Client: A lone tryptophan stands out at this site, among leucines, methionines and lysines. The target is an envelope stress induced periplasmic protein from Legionella: MYKKFLWMAALVCSMVLSQSSFSDSWGCGEGLKSMLQSLKLDDEQKAKIKPMLDQQQASMKDFGTQMSVLDAQIEQQINATKFDQSALDELIDKKAKLIGSMIKTKIMTKMQIYSVLSADQKTELQNMMKKLEDKIAAQFKMCHQND

The starting binder is a 75-residue minibinder with two helices: SSSSSSELASEFFQMALDYMQEKNEELEEMMEEEEEGDGDGEEREEMEDEISLLIINIMIQMDALFDMYEALLAQ

Predicted complex (target, then binder):
């Protein structure tokens, strides 16, 4: 059941990543296209933001790799013939710390990007992010309730 | 062990990051074309608009991806 939720979430992300169908997939196409156009970046902003996106991408990829390793190690402890509570607790602590680092990276990158934007651009971007979050949350909640 | 929501969330996160890496490479290619194609003003302006939209789209989708991952872990 949760695998279906993940595939549905991936489909939603794919629709959002598709530039040509982005506006139609989210309903009011004219409204969304207008909001995206109002966020037009100048050359200096693009040059500053690109390296920030590069660094965020690299950090998130590294976190994903480390999370996969930790999940496999936790699974090995769960399946062990002799349970080692201390080893499992250490792995759980590492996983919690890694999640915290992921959240910190997201917040710090957002703050860096916002510092490059004008006040009007920042406000509009925050509105778009909030609308996207609300739409995704509604779809996720609907699928979960229909289990 | 069970297929926990944490494990499924991790698989989703990895697939989405790979896809976003492809988008970031596409952005880099478009920015390189803009620097090389210092030709017609209208065509350059359209390329600049597409680059801005791709940057904003990447920012929005990365934020949404991360929020969905957090939400799945909280369930």
């Amino acid at each position: 059941m949760y695998k279906k939720f993940l595939w549905m979430a991936a489909l939603v992300c794919s629709m959002v990543l598709s530039q040509s169908s982005f506006s139609d997939s989210w309903g009011c196409g004219e409204g969304l296209k207008s909001m995206l156009q109002s966020l037009k970046l100048d050359d200096e902003q693009k040059a500053k933001i690109k390296p920030m996106l590069d660094q965020q991408q690299a950090s998130m990829k590294d976190f994903g790799t480390q999370m996969s390793v930790l999940d496999a190690q936790i699974e090995q402890q769960i399946n062990a013939t002799k349970f080692d509570q201390s080893a499992l607790d250490e792995l759980i602590d590492k996983k919690a710390k890694l999640i915290g680092s992921m959240i910190k990276t997201k917040i710090m990158t957002k703050m860096q990007i916002y510092s490059v934007l004008s006040a009007d651009q920042k406000t509009e971007l925050q509105n778009m992010m909030k609308k996207l979050e609300d739409k995704i949350a509604a779809q996720f909640k609907m699928c979960h309730q229909n289990d | 062990s069970s297929s926990s929501s944490s494990e499924l969330a991790s698989e989703f996160f990895q697939m989405a990051l790979d896809y976003m890496q492809e988008k970031n490479e596409e952005l880099e290619e478009m920015m390189e074309e803009e620097e090389e194609g210092d030709g017609d003003g209208e065509e350059r302006e359209e390329m600049e608009d597409e680059i801005s939209l791709l940057i904003i789209n990447i920012m929005i989708q990365m934020d949404a991806l991360f929020d969905m991952y957090e939400a799945l872990l909280a369930q």

Consultant: All structures and binding outcomes here are model predictions, with no assay behind them. Each trial changes the template, meaning the best binder so far.

Client: The first trial is L17->H. Binder L17 rests on target M60, and its backbone hydrogen-bonds to Q57. Which way does binding move?

Consultant: Downward, in the prediction, with no reliable placement of the binder. A polar ring probably suits the methionine less than leucine does.

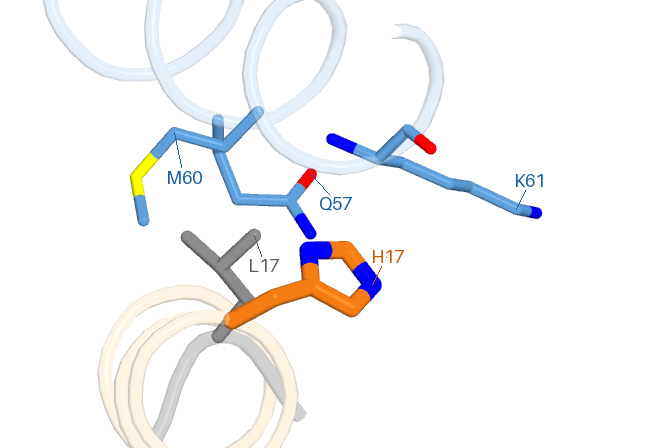
L17->H near target Q57, M60 and K61, with the old side chain gray, the new one orange and target residues blue. Throughout, dashed lines are the polar contacts of just the one model drawn; some don't hold up in repeat predictions, and the text doesn't count them.

Client: L8->I/L54->D changes two residues without lasting target contacts. Tighter or looser?

Consultant: Neither; predicted affinity is about level, so the template stays. Both replacements also stay clear of the target, which may explain the tolerance.

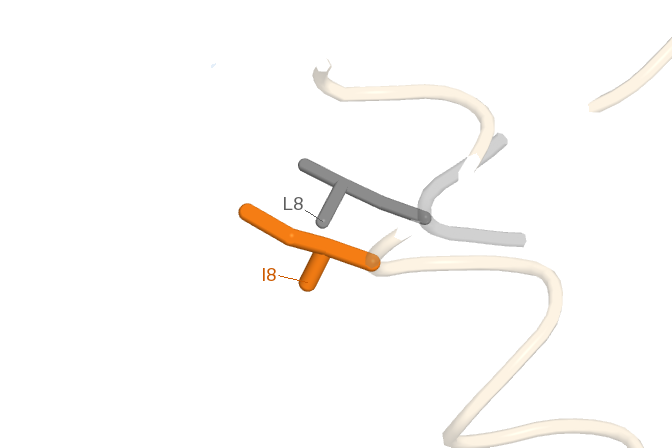
L8->I, with no target residue near enough to draw.

Client: L17->V/F66->N alters that leucine and a ring lying against target M60, M102 and K106. Does it bind less well?

Consultant: Yes, far less well by prediction, and its position is uncertain. Both changes shrink side chains around target M60, so lost hydrophobic packing is plausible, though either could be responsible.

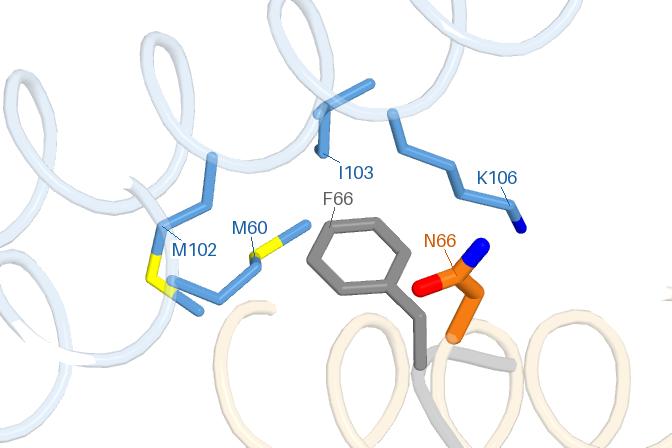
F66->N, overlaid on the earlier pose, near target M60, M102 and K106.

Client: A16->N replaces an alanine with no stable contact. Does it gain or lose affinity?

Consultant: It gains predicted affinity and becomes the template. The asparagine only grazes target A10, while binder N24 adds a hydrogen bond to target Q57 and binder E28 a salt bridge to K50. The benefit may be indirect.

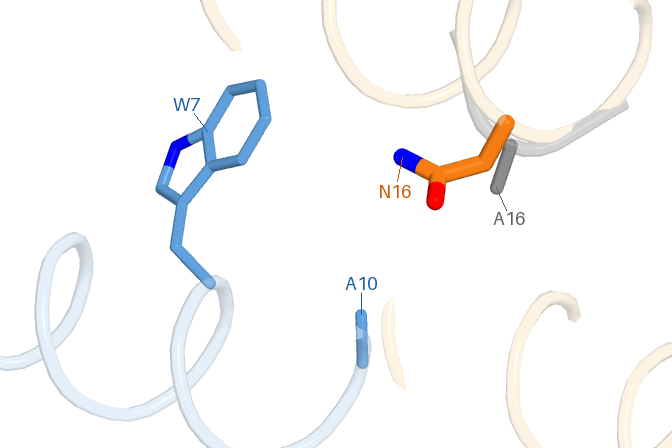
A16->N near target W7 and A10.

Client: Now F12->P/Q14->N/L17->F/E48->K. In order, these residues lie on target A10, brush G64, cover M60 and K61, and bond to K46 through the backbone. Does this weaken or strengthen binding?

Consultant: It greatly weakens predicted binding, leaving no dependable pose. Proline may disrupt the first helix, but four changes share the result.

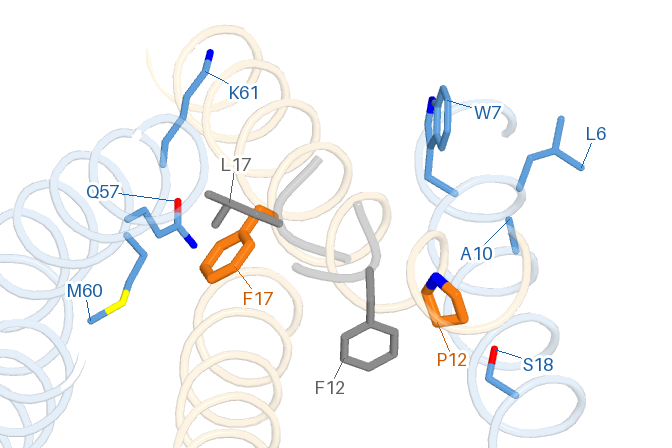
L17->F/F12->P near target W7, A10, M60 and K61.

Client: With M59->I, the methionine sits against target I49 and I113. Is the association weaker or stronger?

Consultant: Stronger, as modelled, and this is the new template. Isoleucine keeps target I113 and trades I49 for L125. A stiffer, branched side chain may fit this hydrophobic patch better.

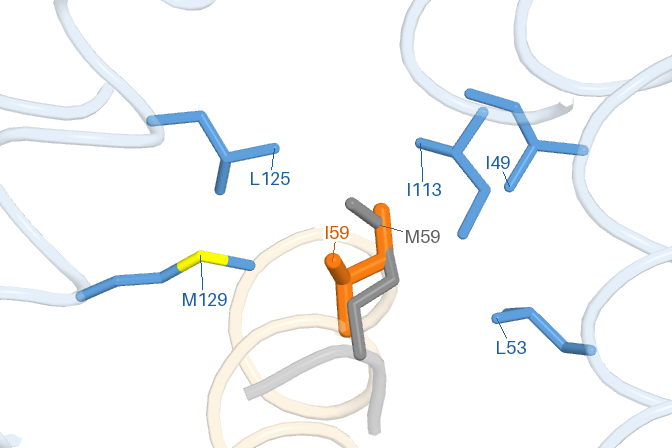
M59->I near target I49, I113 and L125.

Client: In S5->V/M15->V/L17->W/L73->D, binder S5 and M15 lack steady contacts, L17 covers target M60 and K61, and L73 meets M67 and M102. Where does binding go?

Consultant: Far downward, by prediction, without a trustworthy pose. Charge beside two methionines or crowding at binder position 17 could each contribute.

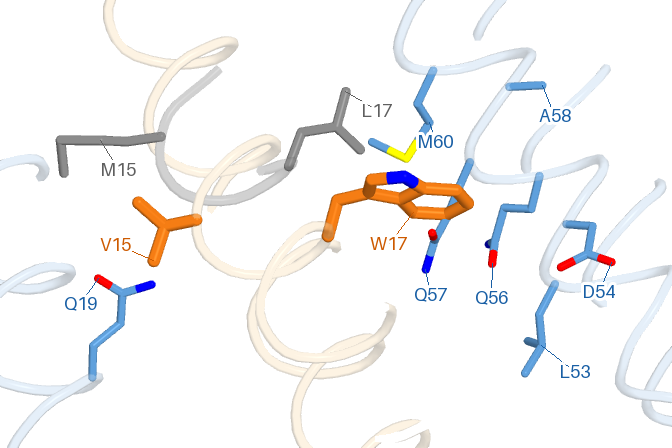
L17->W/M15->V, overlaid on the earlier pose, near target Q19, Q57 and M60.

Client: M68->W replaces a methionine touching target I136. Tighter or looser?

Consultant: Neither; computed affinity roughly matches the template, which stays. Tryptophan finds no lasting partner, suggesting the old contact matters little.

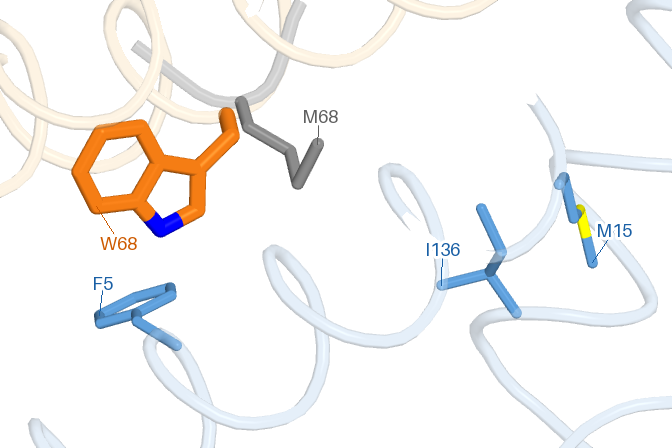
M68->W near target F5, M15 and I136.

Client: For I58->V/L65->I/M68->Q/L72->V, the old residues respectively contact target L53, graze M15 and M60, touch I136, and lie on W7. Does it bind less well?

Consultant: Yes, less well in the model. Binder V58 keeps target L53 and I65 reaches target L17, but Q68 only skims the surface and V72 loses the tryptophan. Thinner hydrophobic coverage may be the cause.

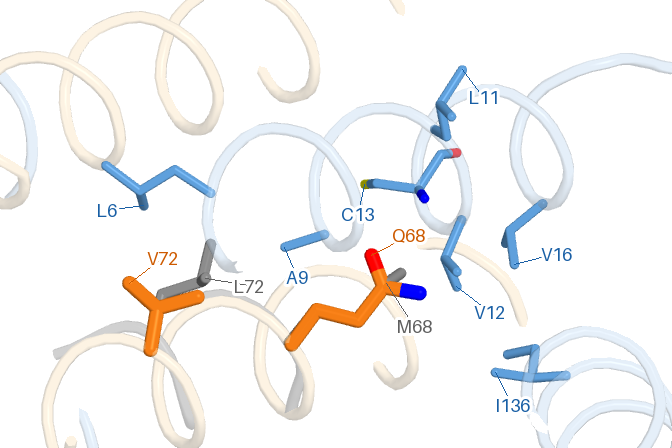
M68->Q/L72->V near target L6, V12, C13 and I136.

Client: In S5->W/Q14->L, the serine has no regular partner and the glutamine brushes target G64 and T65. Is affinity gained or lost?

Consultant: Much is lost, the prediction says, and the binder's placement is uncertain. Such sparse original contacts don't explain the drop.

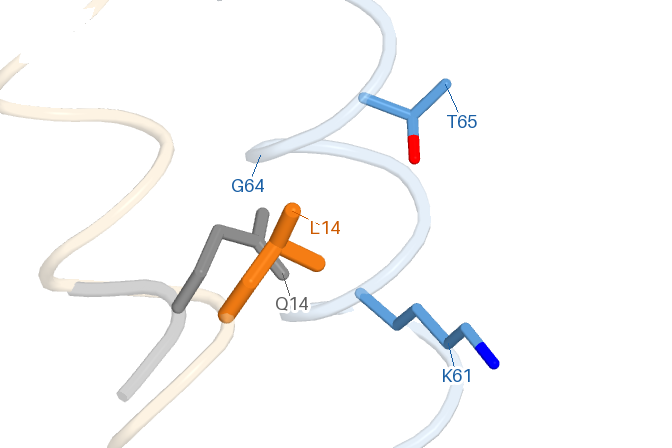
Q14->L, overlaid on the earlier pose, near target K61, G64 and T65.

Client: Take F66->W/Q75->Y. The phenylalanine contacts target Q56, M60, M102 and K106; the glutamine grazes K4 and W7. Does binding weaken or strengthen?

Consultant: Neither; predicted binding is steady and the template stays. Binder W66 trades target Q56 and M60 for I99 and I103, while Y75 holds no contact. Two salt bridges disappear elsewhere, so gains and losses may cancel.

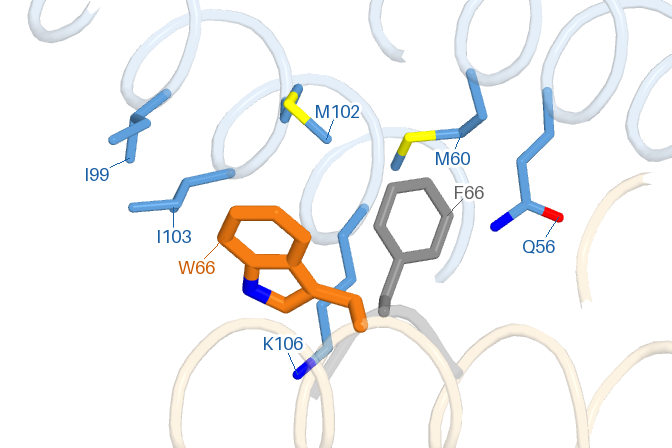
F66->W near target M60, I99, M102, I103 and K106.

Client: In S6->Q/Q61->E, the serine hydrogen-bonds to target D71 and the glutamine leans on F22. Is the association weaker or stronger?

Consultant: Much weaker, as predicted, with no settled pose. A disturbed hydrogen bond or a charge beside an aromatic ring could be responsible.

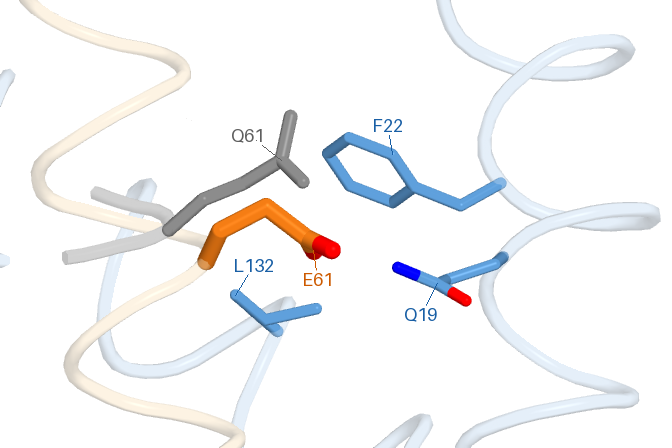
Q61->E, overlaid on the earlier pose, near target Q19, F22 and L132.

Client: Consider Q21->M/A64->M/F66->L/L73->V. Binder Q21 grazes target Q57 and K61, and A64 grazes L132. Binder F66 contacts target Q56, M60, M102 and K106, and L73 meets M67 and M102. Which way does binding move?

Consultant: Upward, in the model, and all four changes enter the template. Binder M21 settles against target Q57 and K61, M64 brushes L132 and I136, L66 keeps all but M102, and V73 meets I99. Better nonpolar fit is plausible, but no single change can be credited.

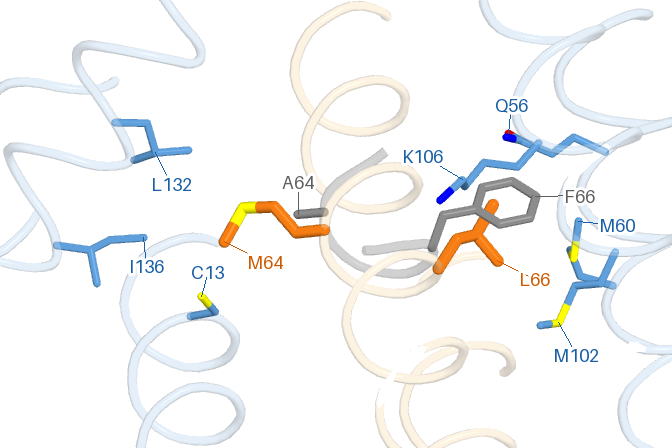
F66->L/A64->M near target M60, K106, L132 and I136.

Client: What about Q61->E alone, with the glutamine now against target L17? Tighter or looser?

Consultant: Far looser by prediction, again without a reliable pose. This change could therefore account for the earlier pair's drop. Glutamate is nearly glutamine's shape, so the likely cost is charge against a hydrophobic surface.

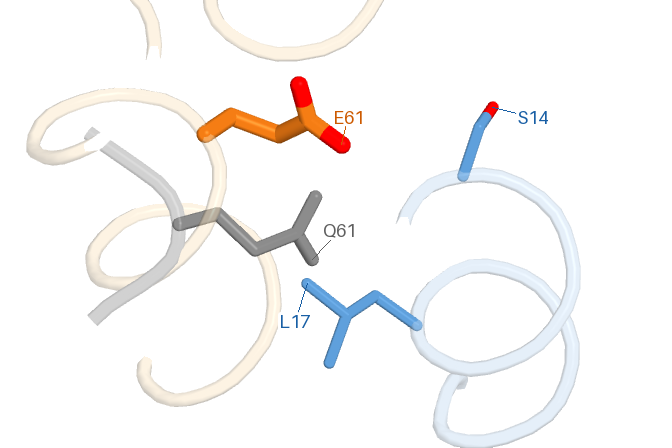
Q61->E, overlaid on the earlier pose, near target S14 and L17.

Client: In S10->H/E70->I, the serine grazes target S68, while the glutamate touches I103 and forms a salt bridge with K106. Does it bind less well?

Consultant: No, it is predicted to bind better and becomes the template. Binder H10 lies on target M67 and S68 and hydrogen-bonds to D71; I70 covers target M102 and I103. Binder D63 now pairs with target K106, perhaps replacing the lost bridge. Either change may drive the gain.

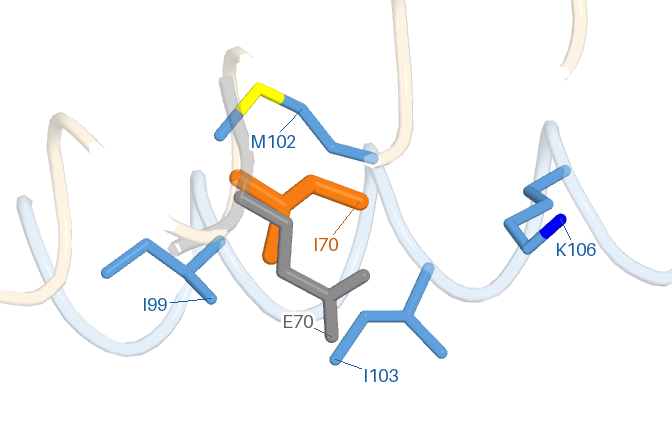
E70->I near target I99, M102, I103 and K106.

Client: Now L8->Y/N24->W/I58->M/L66->V. Binder L8 touches target W7, N24 hydrogen-bonds to K50, D54 and Q57, I58 meets L53, and L66 contacts M60, M102 and K106. Does it gain or lose affinity?

Consultant: It loses a great deal of predicted affinity. Binder W24 lies on target K50, L53 and D54 without those hydrogen bonds. Binder Y8 loses target W7, M58 only skims L53, and V66 loses M102. The missing polar network is one suspect among several.

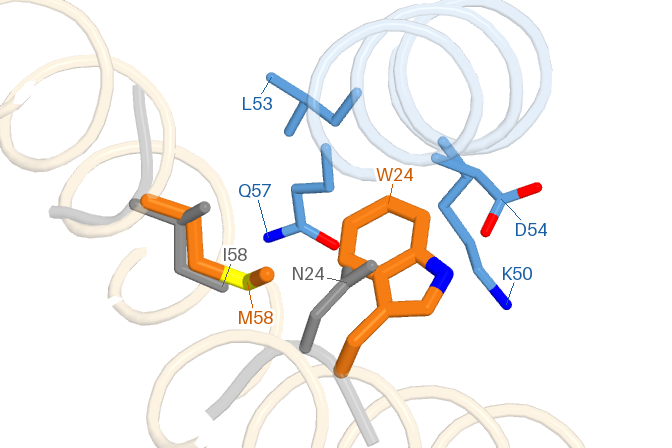
N24->W/I58->M near target K50, L53, D54 and Q57.

Client: L53->E replaces a binder leucine resting on target L36. Does it weaken or strengthen binding?

Consultant: Neither; modelled binding holds steady and the template stays. Glutamate just brushes target L36. This may be an edge position where charge can face water.

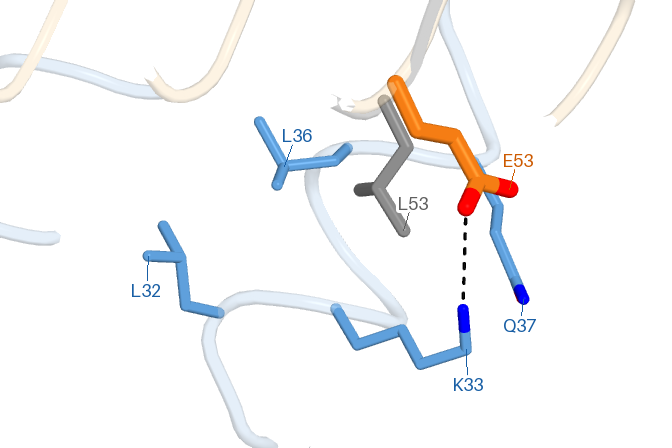
L53->E near target L32, K33, L36 and Q37.

Client: In L27->M/E45->M/I51->M/D63->P, binder L27 touches target K50, E45 has no steady partner, I51 meets K46, and D63 forms salt bridges with K106 and K110. Is the association weaker or stronger?

Consultant: Far weaker in the prediction, with no dependable placement. Proline removes the charge and may kink the second helix, though the methionines could contribute.

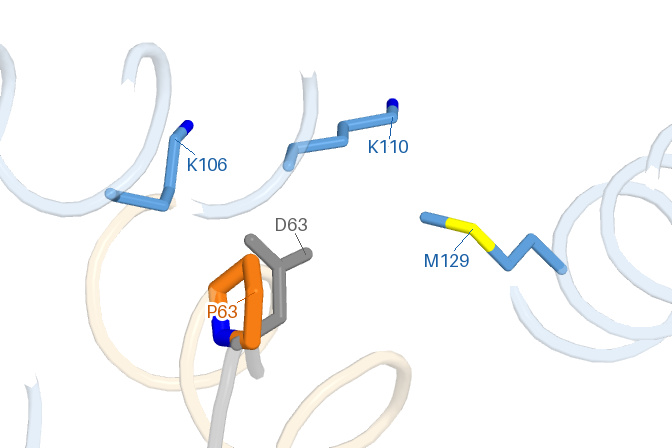
D63->P near target K106, K110 and M129.

Client: Which design is best overall, and what does this target want?

Consultant: The template left by S10->H/E70->I, which also carries A16->N, M59->I and Q21->M/A64->M/F66->L/L73->V. Its interface is confidently modelled and its predicted binding far exceeds the start's. Its sequence is: SSSSSSELAHEFFQMNLDYMMEKNEELEEMMEEEEEGDGDGEEREEMEDEISLLIINIIIQMDMLLDMYIALVAQ

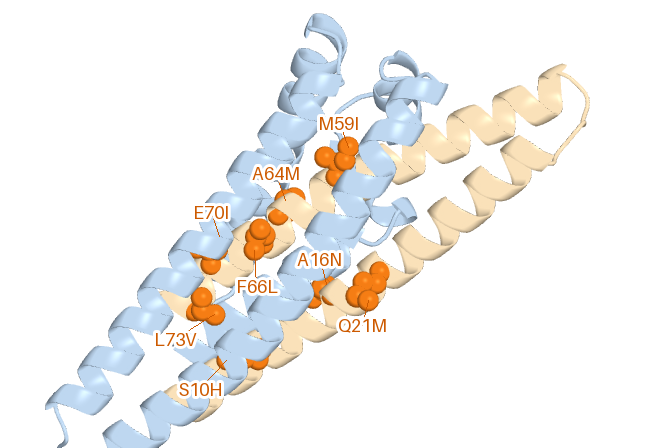
The whole final complex, with the target pale blue, the binder pale orange and side chains differing from the start as orange spheres.

Consultant: The predictions favor hydrophobic side chains over target M60, M102, I103 and I113: leucine at binder positions 17 and 66, and isoleucine at 59 and 70. Of these, only positions 17 and 59 are changed singly.

The favored design also has polar partners: binder N24 for target K50, D54 and Q57, H10 for target D71, and acidic E28, D63 and D67 for target K50, K106 and K110. That support comes from contacts and grouped changes, so it is less certain. Asparagine is favored at binder 16, while 53 and 68 appear tolerant.

The predictions argue against glutamate at binder 61 and histidine at 17. More tentatively, avoid other replacements of binder L17, tryptophan at 24 and prolines within either helix.